# Nanobody substitutions against an Enterobacteriaceae tail fiber assembly protein

Target, the tail fiber assembly protein: MNYWFSPKNNAFYPVALKESYEAAGSLPDDIIDVSDDIFIEFSGTPPEGKTRSVGADSMPCWEDLPVESLSKEELKAQARRLRDYLLKPLIK

Starting nanobody (numbered sequentially, like the target): QVQLQESGGGLVQAGGSLRLSCAASGSISSIYRSDWDRQAPGKQRELVATISSNGSTHYADSVKGRFTISRDNAKNTVYLQMNSLKPEDTAVYYCNAFVPNSGGALDAYWGQGTQVTVSS

A model of the two together, with the target as the first chain:
Amino acid sequence: MNYWFSPKNNAFYPVALKESYEAAGSLPDDIIDVSDDIFIEFSGTPPEGKTRSVGADSMPCWEDLPVESLSKEELKAQARRLRDYLLKPLIK
Amino acid sequence: QVQLQESGGGLVQAGGSLRLSCAASGSISSIYRSDWDRQAPGKQRELVATISSNGSTHYADSVKGRFTISRDNAKNTVYLQMNSLKPEDTAVYYCNAFVPNSGGALDAYWGQGTQVTVSS
């Protein structure tokens, strides 16, 4: 296992940094081993309308957000980048 | 604070190639892991490729053999070389970086994405 998850901190900790945590005394006491697949899914960008939370099994899970807030921000970002991409050749 | 900027997206015909770049800037000690994700309209975001600080890589099955992730540690830049592009590769591509914070937990940072459009 390459990662730990702390349910109370809702945060992931790489096992490869264990010696640094031991030296600093900074590793939470509630860490659990999680697979690479769990880390990749739940540490990255949430699916549209979701946020990471801690489930009843103390594992990360996706919970619903108001779809409006997250979709609007992503749509605005996409529109800005597409506009900038298309305008680049026109401005030459 | 870490800032990510993707570039290199665009319109390309099927069978073509693109190279995406993700430049990281700001106050960072090191990036532990970098990913490329993508999201097509109406679809869920999916992991495309990942590279760790030691150079280990992982790829989604749909892109194995066609895409290559790489990293220039001196420039804090991650690349995605995309070859043999297909229309189903059309998506917004997002760069993610995972950086240990002062408590040692990984903080995730995201770029705003770059559009890749593959025409048939």
């Amino acid at each position: 296992m390459n990662y730990w998850f702390s349910p109370k901190n809702n945060a992931f900790y790489p096992v490869a940094l264990k010696e640094s945590y031991e030296a600093a005394g900074s590793l939470p006491d509630d860490i659990i081993d999680v697979s690479d697949d769990i880390f990749i899914e739940f540490s990255g960008t949430p699916p549209e309308g979701k946020t990471r939370s801690v489930g009843a099994d103390s594992m990360p899970c996706w919970e619903d957000l108001p779809v409006e807030s997250l979709s609007k921000e992503e749509l605005k970002a996409q529109a800005r980048r597409l506009r900038d991409y298309l305008l680049k050749p026109l401005i030459k | 604070q870490v800032q990510l900027q993707e570039s290199g997206g665009g319109l390309v015909q099927a069978g073509g190639s693109l190279r995406l770049s993700c430049a990281a800037s700001g106050s960072i000690s090191s990036i532990y892991r970098s990913d490329w994700d993508r999201q097509a309209p109406g679809k869920q975001r999916e992991l495309v490729a990942t590279i760790s600080s030691n150079g280990s890589t992982h790829y989604a099955d749909s892109v194995k053999g066609r895409f290559t992730i790489s990293r220039d540690n001196a420039k804090n830049t991650v690349y995605l070389q995309m070859n043999s592009l297909k229309p189903e590769d059309t998506a917004v591509y997002y760069c993610n970086a995972f950086v240990p914070n002062s408590g040692g937990a990984l903080d995730a940072y995201w770029g705003q994405g770059t559009q890749v459009t593959v025409s048939s």

Every binding outcome here was computed from structures that were themselves predicted, and nothing was measured.

## Trial 1: Val99Ile

Binder Val99, in CDR3, had no steady target contact. Lengthening it to isoleucine left predicted affinity essentially unchanged, and the starting design was kept. The variant could not be docked confidently, so its contacts were unknown.

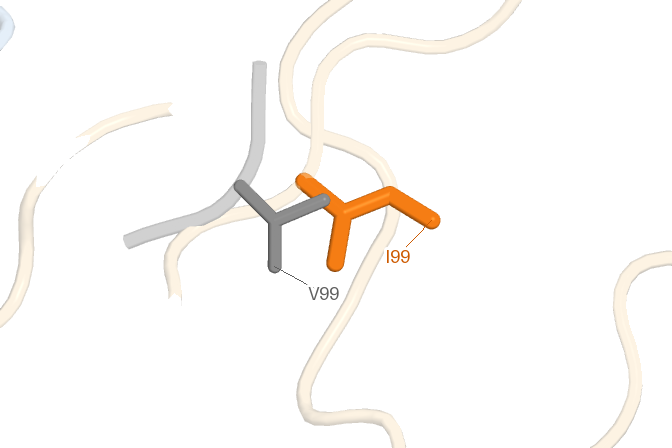
Val99Ile, with no target residue close enough to draw; close-ups show old side chains gray, new ones orange and target residues blue. Only one of the repeated predictions is pictured each time, with dashes for its possible hydrogen bonds; the text goes by what most predictions agree on, which may be fewer bonds.

## Trial 2: Gly103Gln, Gly104Phe, Leu106Phe

In CDR3, Gly103 grazed target Tyr13, Tyr21 and Ser26, and Gly104's backbone hydrogen-bonded to target Tyr21. Binder Leu106 packed against target Tyr3, Pro14 and Phe39 and shared a backbone hydrogen bond with target Phe12. The variant underperformed the starting design in silico. Its pose was uncertain; three larger side chains may have crowded the loop.

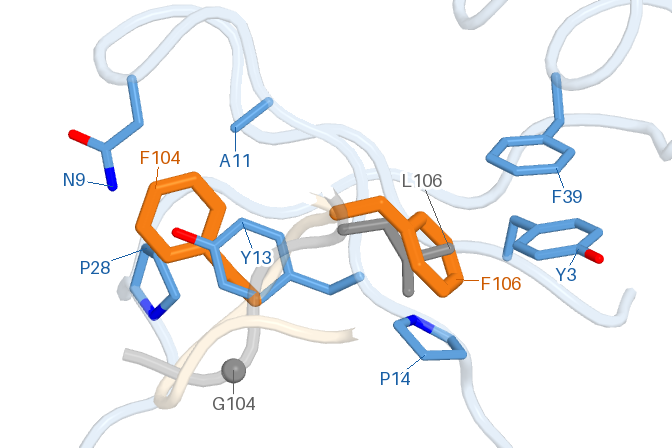
Leu106Phe and Gly104Phe overlaid on the earlier pose, near target Tyr3, Tyr13, Pro14 and Phe39.

## Trial 3: Tyr32His, Gly103Tyr

Binder Tyr32, in CDR1, rested against target Tyr3 and Pro14, while binder Gly103 made only glancing contacts. Predicted affinity fell. No reliable pose emerged, though the smaller, more polar histidine may have suited that ring-lined patch less well.

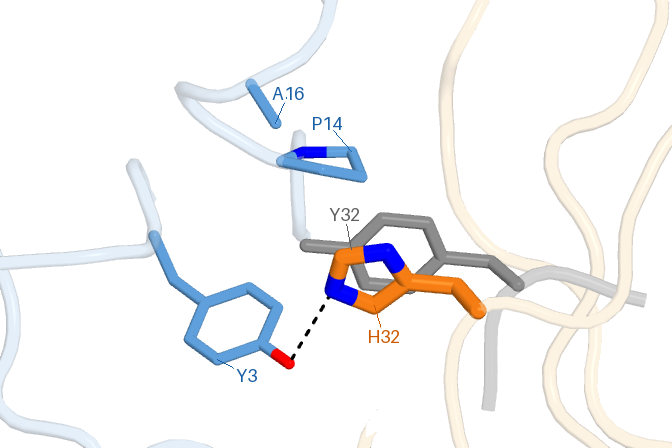
Tyr32His with target Tyr3, Pro14 and Ala16.

## Trial 4: Tyr32Phe, Ser34Met

Here binder Tyr32, beside target Tyr3 and Pro14, lost its hydroxyl, and Ser34, a CDR1 residue without steady contacts, became methionine. Predicted affinity rose, making this the best design so far.

In a shifted pose, Phe32 packed against target Pro14, Ala16 and Leu17, while Met34 remained uninvolved. Binder Trp110 gained contact with target Pro46; binder Arg33 and Pro100 lost packing against target Ile40 and Leu17, respectively. Phenylalanine plausibly suited its nonpolar neighbors, but neither substitution was tested alone.

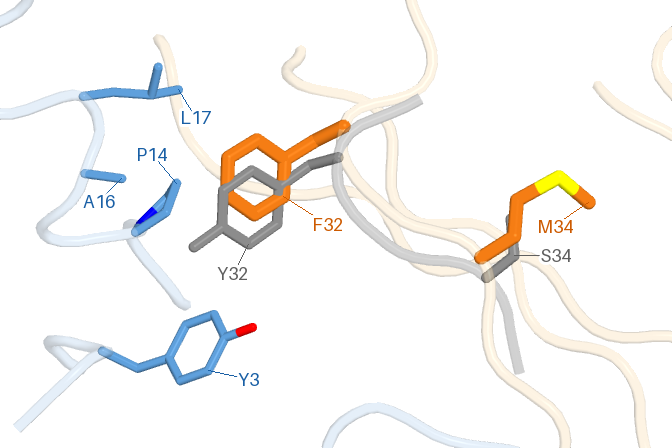
Tyr32Phe and Ser34Met with target Tyr3, Pro14, Ala16 and Leu17.

## Trial 5: Gly104Val, Ala108Asp

Binder Gly104 held the backbone bond to target Tyr21, and Ala108, also in CDR3, brushed target Ser43. Predicted affinity fell steeply from the best design so far. The pose was unresolved; branching at the glycine or the added charge could have been responsible.

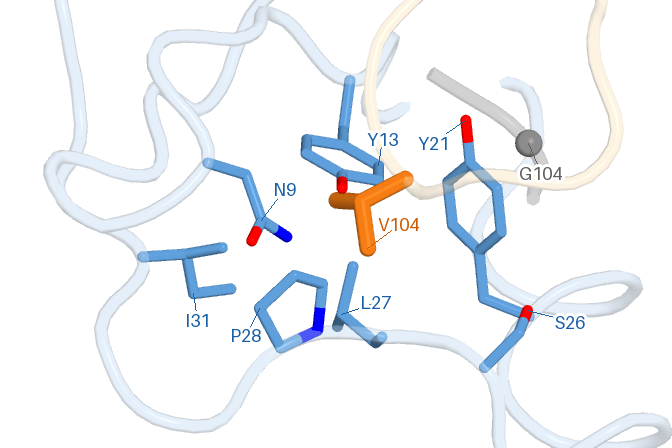
Gly104Val overlaid on the earlier pose, near target Tyr13, Tyr21 and Ser26.

## Trial 6: Arg33Ala, Phe98Trp, Pro100Thr, Leu106Trp

CDR1's Arg33 hydrogen-bonded to target Tyr3. In CDR3, Phe98 lay against target Phe39 and Ser43, Pro100 skimmed target Leu17, and Leu106 met target Tyr3, Pro14 and Phe39. This combination underperformed badly in silico. It had no dependable pose, perhaps because it removed a hydrogen bond while forcing two tryptophans toward the same target phenylalanine.

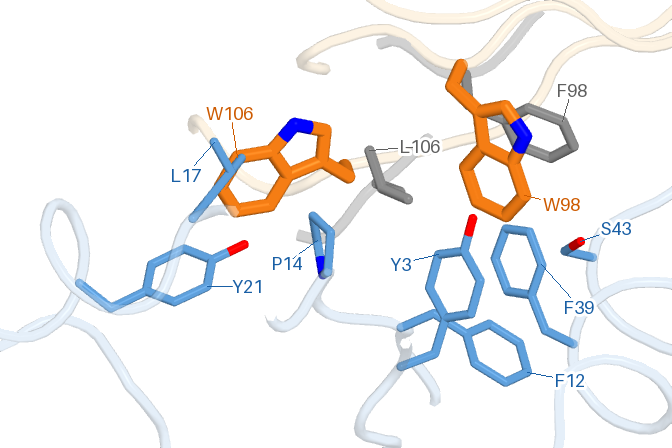
Leu106Trp and Phe98Trp overlaid on the earlier pose, near target Tyr3, Pro14, Phe39 and Ser43.

## Trial 7: Arg33Asn, Ala105Ile, Leu106Ile, Ala108Asp

Binder Arg33 bonded to target Tyr3, binder Ala105 packed against target Tyr13, and binder Leu106 paired with target Phe12's backbone. Binder Ala108 was peripheral. A large fall in predicted affinity followed. The binder could not be placed confidently; asparagine's shorter reach or two adjacent isoleucines against the target strand may have contributed.

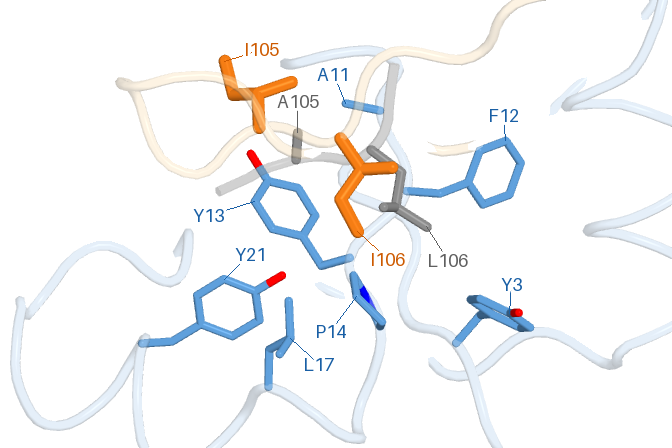
Leu106Ile and Ala105Ile overlaid on the earlier pose, near target Phe12, Tyr13 and Pro14.

## Trial 8: Asn96Ser, Phe98Leu, Leu106Phe

In CDR3, Asn96 lightly touched target Gly44 and Thr45, while Phe98 and Leu106 both leaned on target Phe39. Predicted affinity fell sharply. With no trustworthy pose, the loss could not be traced to any one substitution.

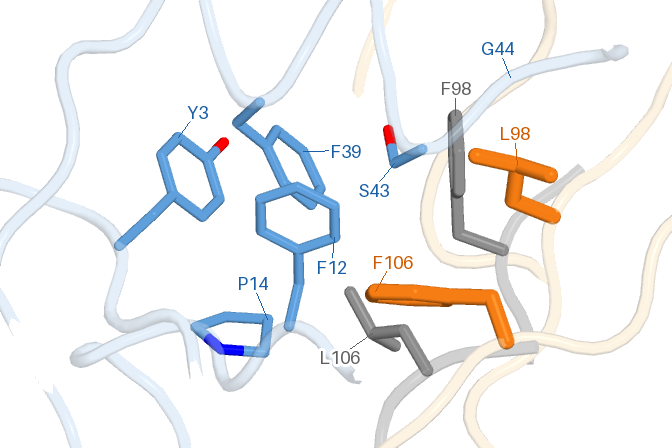
Leu106Phe and Phe98Leu with target Tyr3, Pro14, Phe39 and Ser43.

## Trial 9: Pro100Ala, Gly104Arg, Ala105Arg, Leu106Ile

Binder Pro100 grazed target Leu17, and binder residues 104 to 106 ran along target Tyr21, Tyr13 and Phe12. The variant underperformed by a wide margin in silico. Its pose was uncertain, but two long, charged arginines probably fitted poorly where small residues had approached aromatic rings.

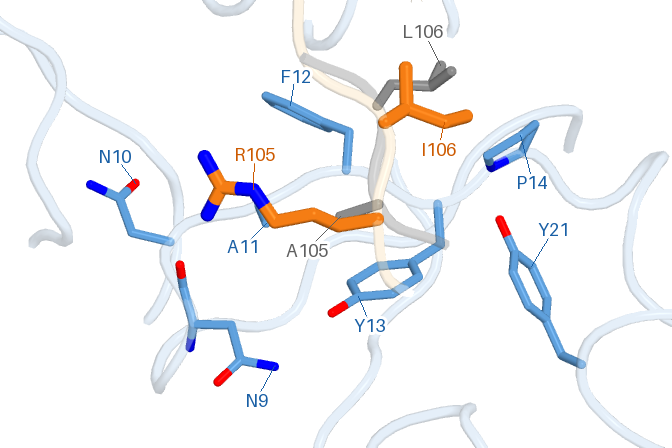
Leu106Ile and Ala105Arg overlaid on the earlier pose, near target Phe12, Tyr13 and Tyr21.

## Trial 10: Leu106Phe, Ala108Val

Binder Leu106 sat among target Tyr3, Pro14 and Phe39, and binder Ala108 just reached target Ser43. Enlarging both made predicted affinity fall heavily. No convincing pose was found, leaving crowding as only a possible explanation.

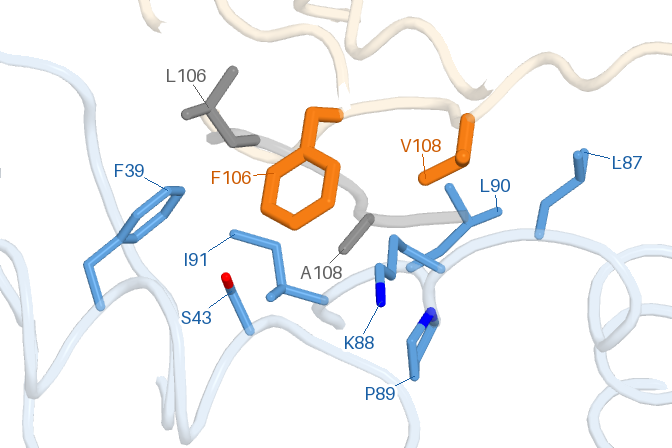
Leu106Phe and Ala108Val with target Phe39, Ser43 and Leu87 through Ile91.

## Trial 11: Ser52Leu

Binder Ser52, in CDR2, made no lasting target contact. The leucine variant greatly outperformed the trial 4 design in silico and became the best design so far.

Leu52 packed against target Asp36, Phe39 and Ile40, and the pose shifted. Binder Arg33 exchanged its bond to target Tyr3 for bonds to the backbone of target Phe39 and Ile40, while binder Phe32's backbone bonded to target Tyr3. Binder Leu47 and Phe98 lost packing against target Ile40 and Phe39, respectively. This single substitution probably helped by covering a hydrophobic helix face that serine had left open.

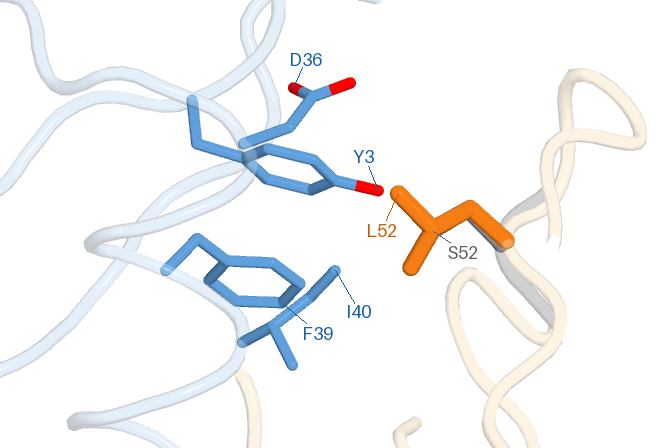
Ser52Leu, with the old binder overlaid on the new pose, near target Tyr3, Asp36, Phe39 and Ile40.

## Trial 12: His58Tyr, Phe98Leu, Val99Ile, Gly103Ser

CDR2's His58 packed against target Ile40, and binder Phe98 against target Ser43. Binder Val99 had no steady partner, and binder Gly103 brushed target Tyr13 and Ser26. Predicted affinity rose, and all four substitutions were carried forward.

Tyr58 stayed on target Ile40, Leu98 reached both target Phe39 and Ser43, and Ile99 and Ser103 behaved like their predecessors. As the pose shifted, binder Leu106 gained packing against target Phe12. Binder Phe32 lost its bond to target Tyr3, and binder Arg33 and Leu52 lost packing against target Phe39 and Asp36, respectively. Hydrophobic fit may have improved, but Phe98Leu had also appeared in trial 8's loss, so context likely mattered.

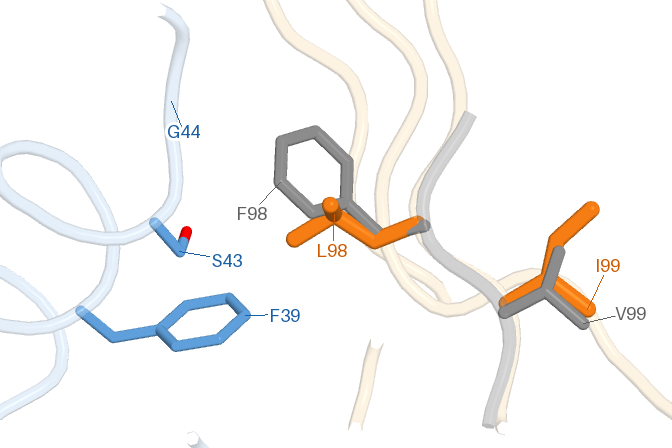
Phe98Leu and Val99Ile with target Phe39, Ser43 and Gly44.

## Trial 13: Phe32Leu, Leu52Asn, Gly104Lys

Binder Phe32 covered target Pro14 and Leu17, binder Leu52 met target Ile40, and binder Gly104 bonded to target Tyr21. Predicted affinity fell far below that of the best design so far. The pose was unreliable; polar asparagine plausibly undid the hydrophobic contact at 52, though all three sites could have contributed.

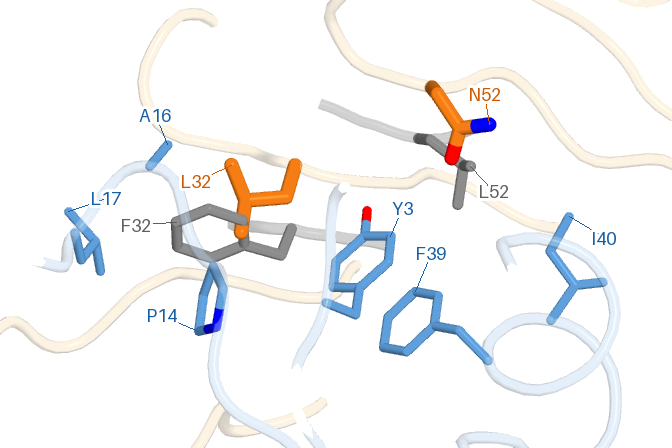
Phe32Leu and Leu52Asn with target Pro14, Leu17, Phe39 and Ile40.

## Trial 14: Ser53Glu, Asn101Gly, Ser102Pro

CDR2's Ser53 grazed target Tyr3, while CDR3's Asn101 and Ser102 had no steady contacts. The variant outperformed in silico and became the best design so far. None of the new residues steadily touched the target, so contacts did not explain the gain. The glycine and proline may have favored a suitable loop shape.

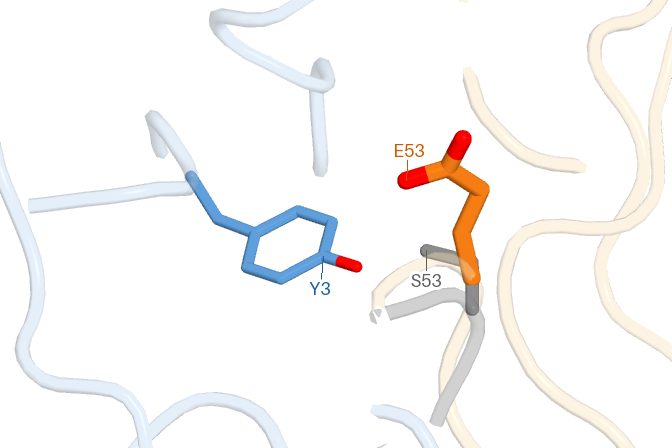
Ser53Glu with target Tyr3.

## Trial 15: Asp35Ser, Leu106Phe

CDR1's Asp35 lightly touched target Gly44 and Thr45, and binder Leu106 packed against target Tyr3, Phe12, Pro14 and Phe39. Predicted affinity fell.

Ser35 had no steady contact, whereas Phe106 kept leucine's contacts, including the backbone bond, and added target Tyr13. Binder Phe32 and Arg33 also gained contacts, but binder Leu98 lost target Ser43. The extra contacts did not explain the decline; a strained fit or the missing aspartate might.

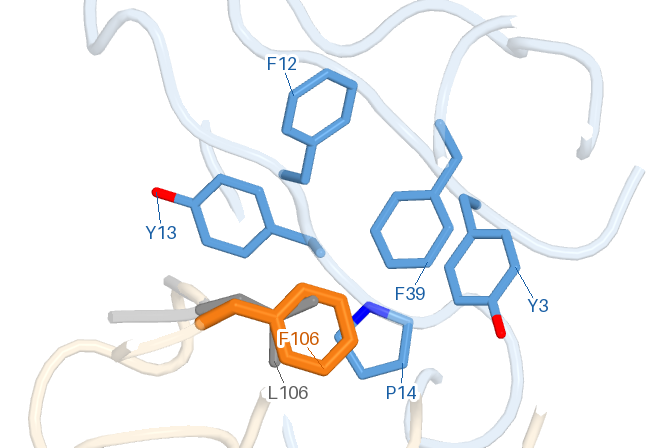
Leu106Phe with target Tyr3, Phe12, Tyr13, Pro14 and Phe39.

## Trial 16: Gly104Phe

Binder Gly104, bonded through its backbone to target Tyr21, was replaced alone. This variant underperformed the best design so far in silico.

Phe104 kept the bond and packed against target Leu17, Ser20 and Tyr21. Binder Ser103 gained a backbone bond to target Ser26, but binder Leu106 lost packing against target Phe12. Glycine's compactness or backbone freedom may have seated the loop better, consistent with the losses whenever it was replaced.

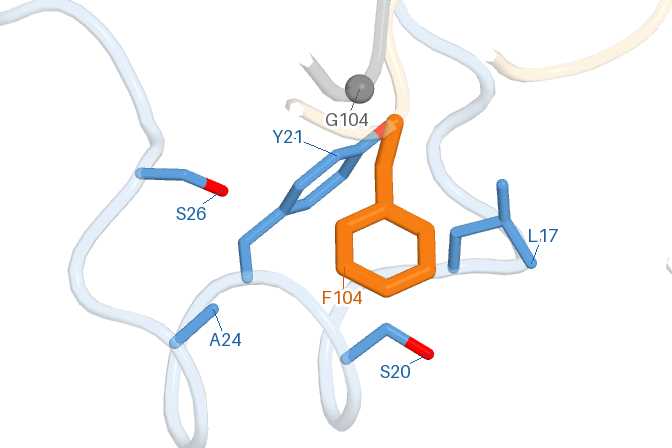
Gly104Phe with target Leu17, Ser20, Tyr21, Ala24 and Ser26.

## Trial 17: Arg33Gln, Asp35Thr, Leu52Val

Binder Arg33 hydrogen-bonded to target Ser43 and the backbone of target Phe39 and Ile40. Like binder Leu52, it packed against target Ile40, while binder Asp35 skimmed target Gly44 and Thr45. The fall in predicted affinity was large. No firm pose emerged, but glutamine and valine may have been too short to reach the helix.

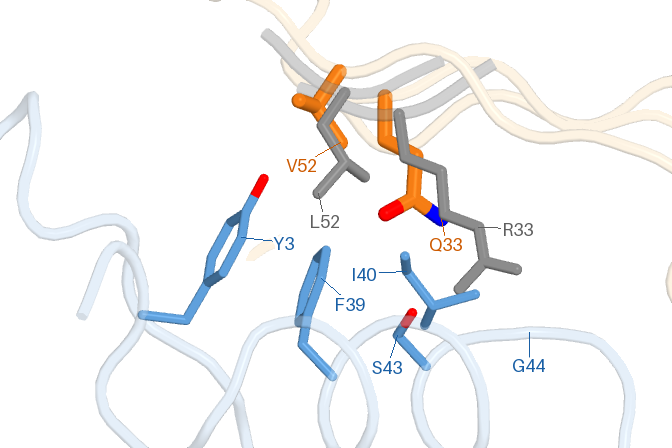
Arg33Gln and Leu52Val with target Phe39, Ile40 and Ser43.

## What the predictions favor

The trial 14 design was the overall best, far outperforming the start in silico with a confidently modelled interface. It carried Tyr32Phe, Ser34Met, Ser52Leu, Ser53Glu, His58Tyr, Phe98Leu, Val99Ile, Asn101Gly, Ser102Pro and Gly103Ser.

Final sequence: QVQLQESGGGLVQAGGSLRLSCAASGSISSIFRMDWDRQAPGKQRELVATILENGSTYYADSVKGRFTISRDNAKNTVYLQMNSLKPEDTAVYYCNALIPGPSGALDAYWGQGTQVTVSS

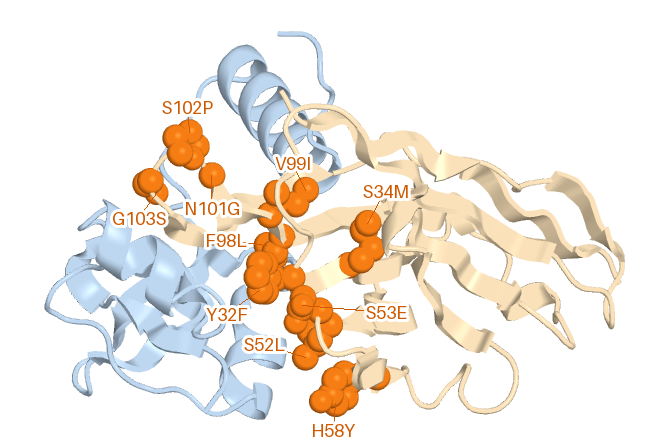
The final complex, with the target pale blue, the binder pale orange and side chains differing from the start as orange spheres.

The predictions favored hydrophobic cover for the target helix bearing Phe39 and Ile40. Binder Leu52 had the clearest support, accompanied by Tyr58, Leu98 and the long hydrogen-bond donor Arg33. At the edge, framework Asp37 bonded to target Thr45 and framework Gln44 touched target Glu48, though neither was varied.

Around target Phe12, Tyr13, Pro14 and Tyr21, the favored CDR3 had glycine at 104, small alanine at 105 and leucine at 106, with backbone bonds holding the loop. Binder Phe32 and Pro100 supplied nonpolar rings against target Leu17.

The predictions argued against replacing binder Gly104, even for extra contacts. Shortening binder Arg33, putting a smaller or polar residue in place of Leu52, enlarging Ala105 or changing Leu106 also accompanied losses, though always alongside other substitutions.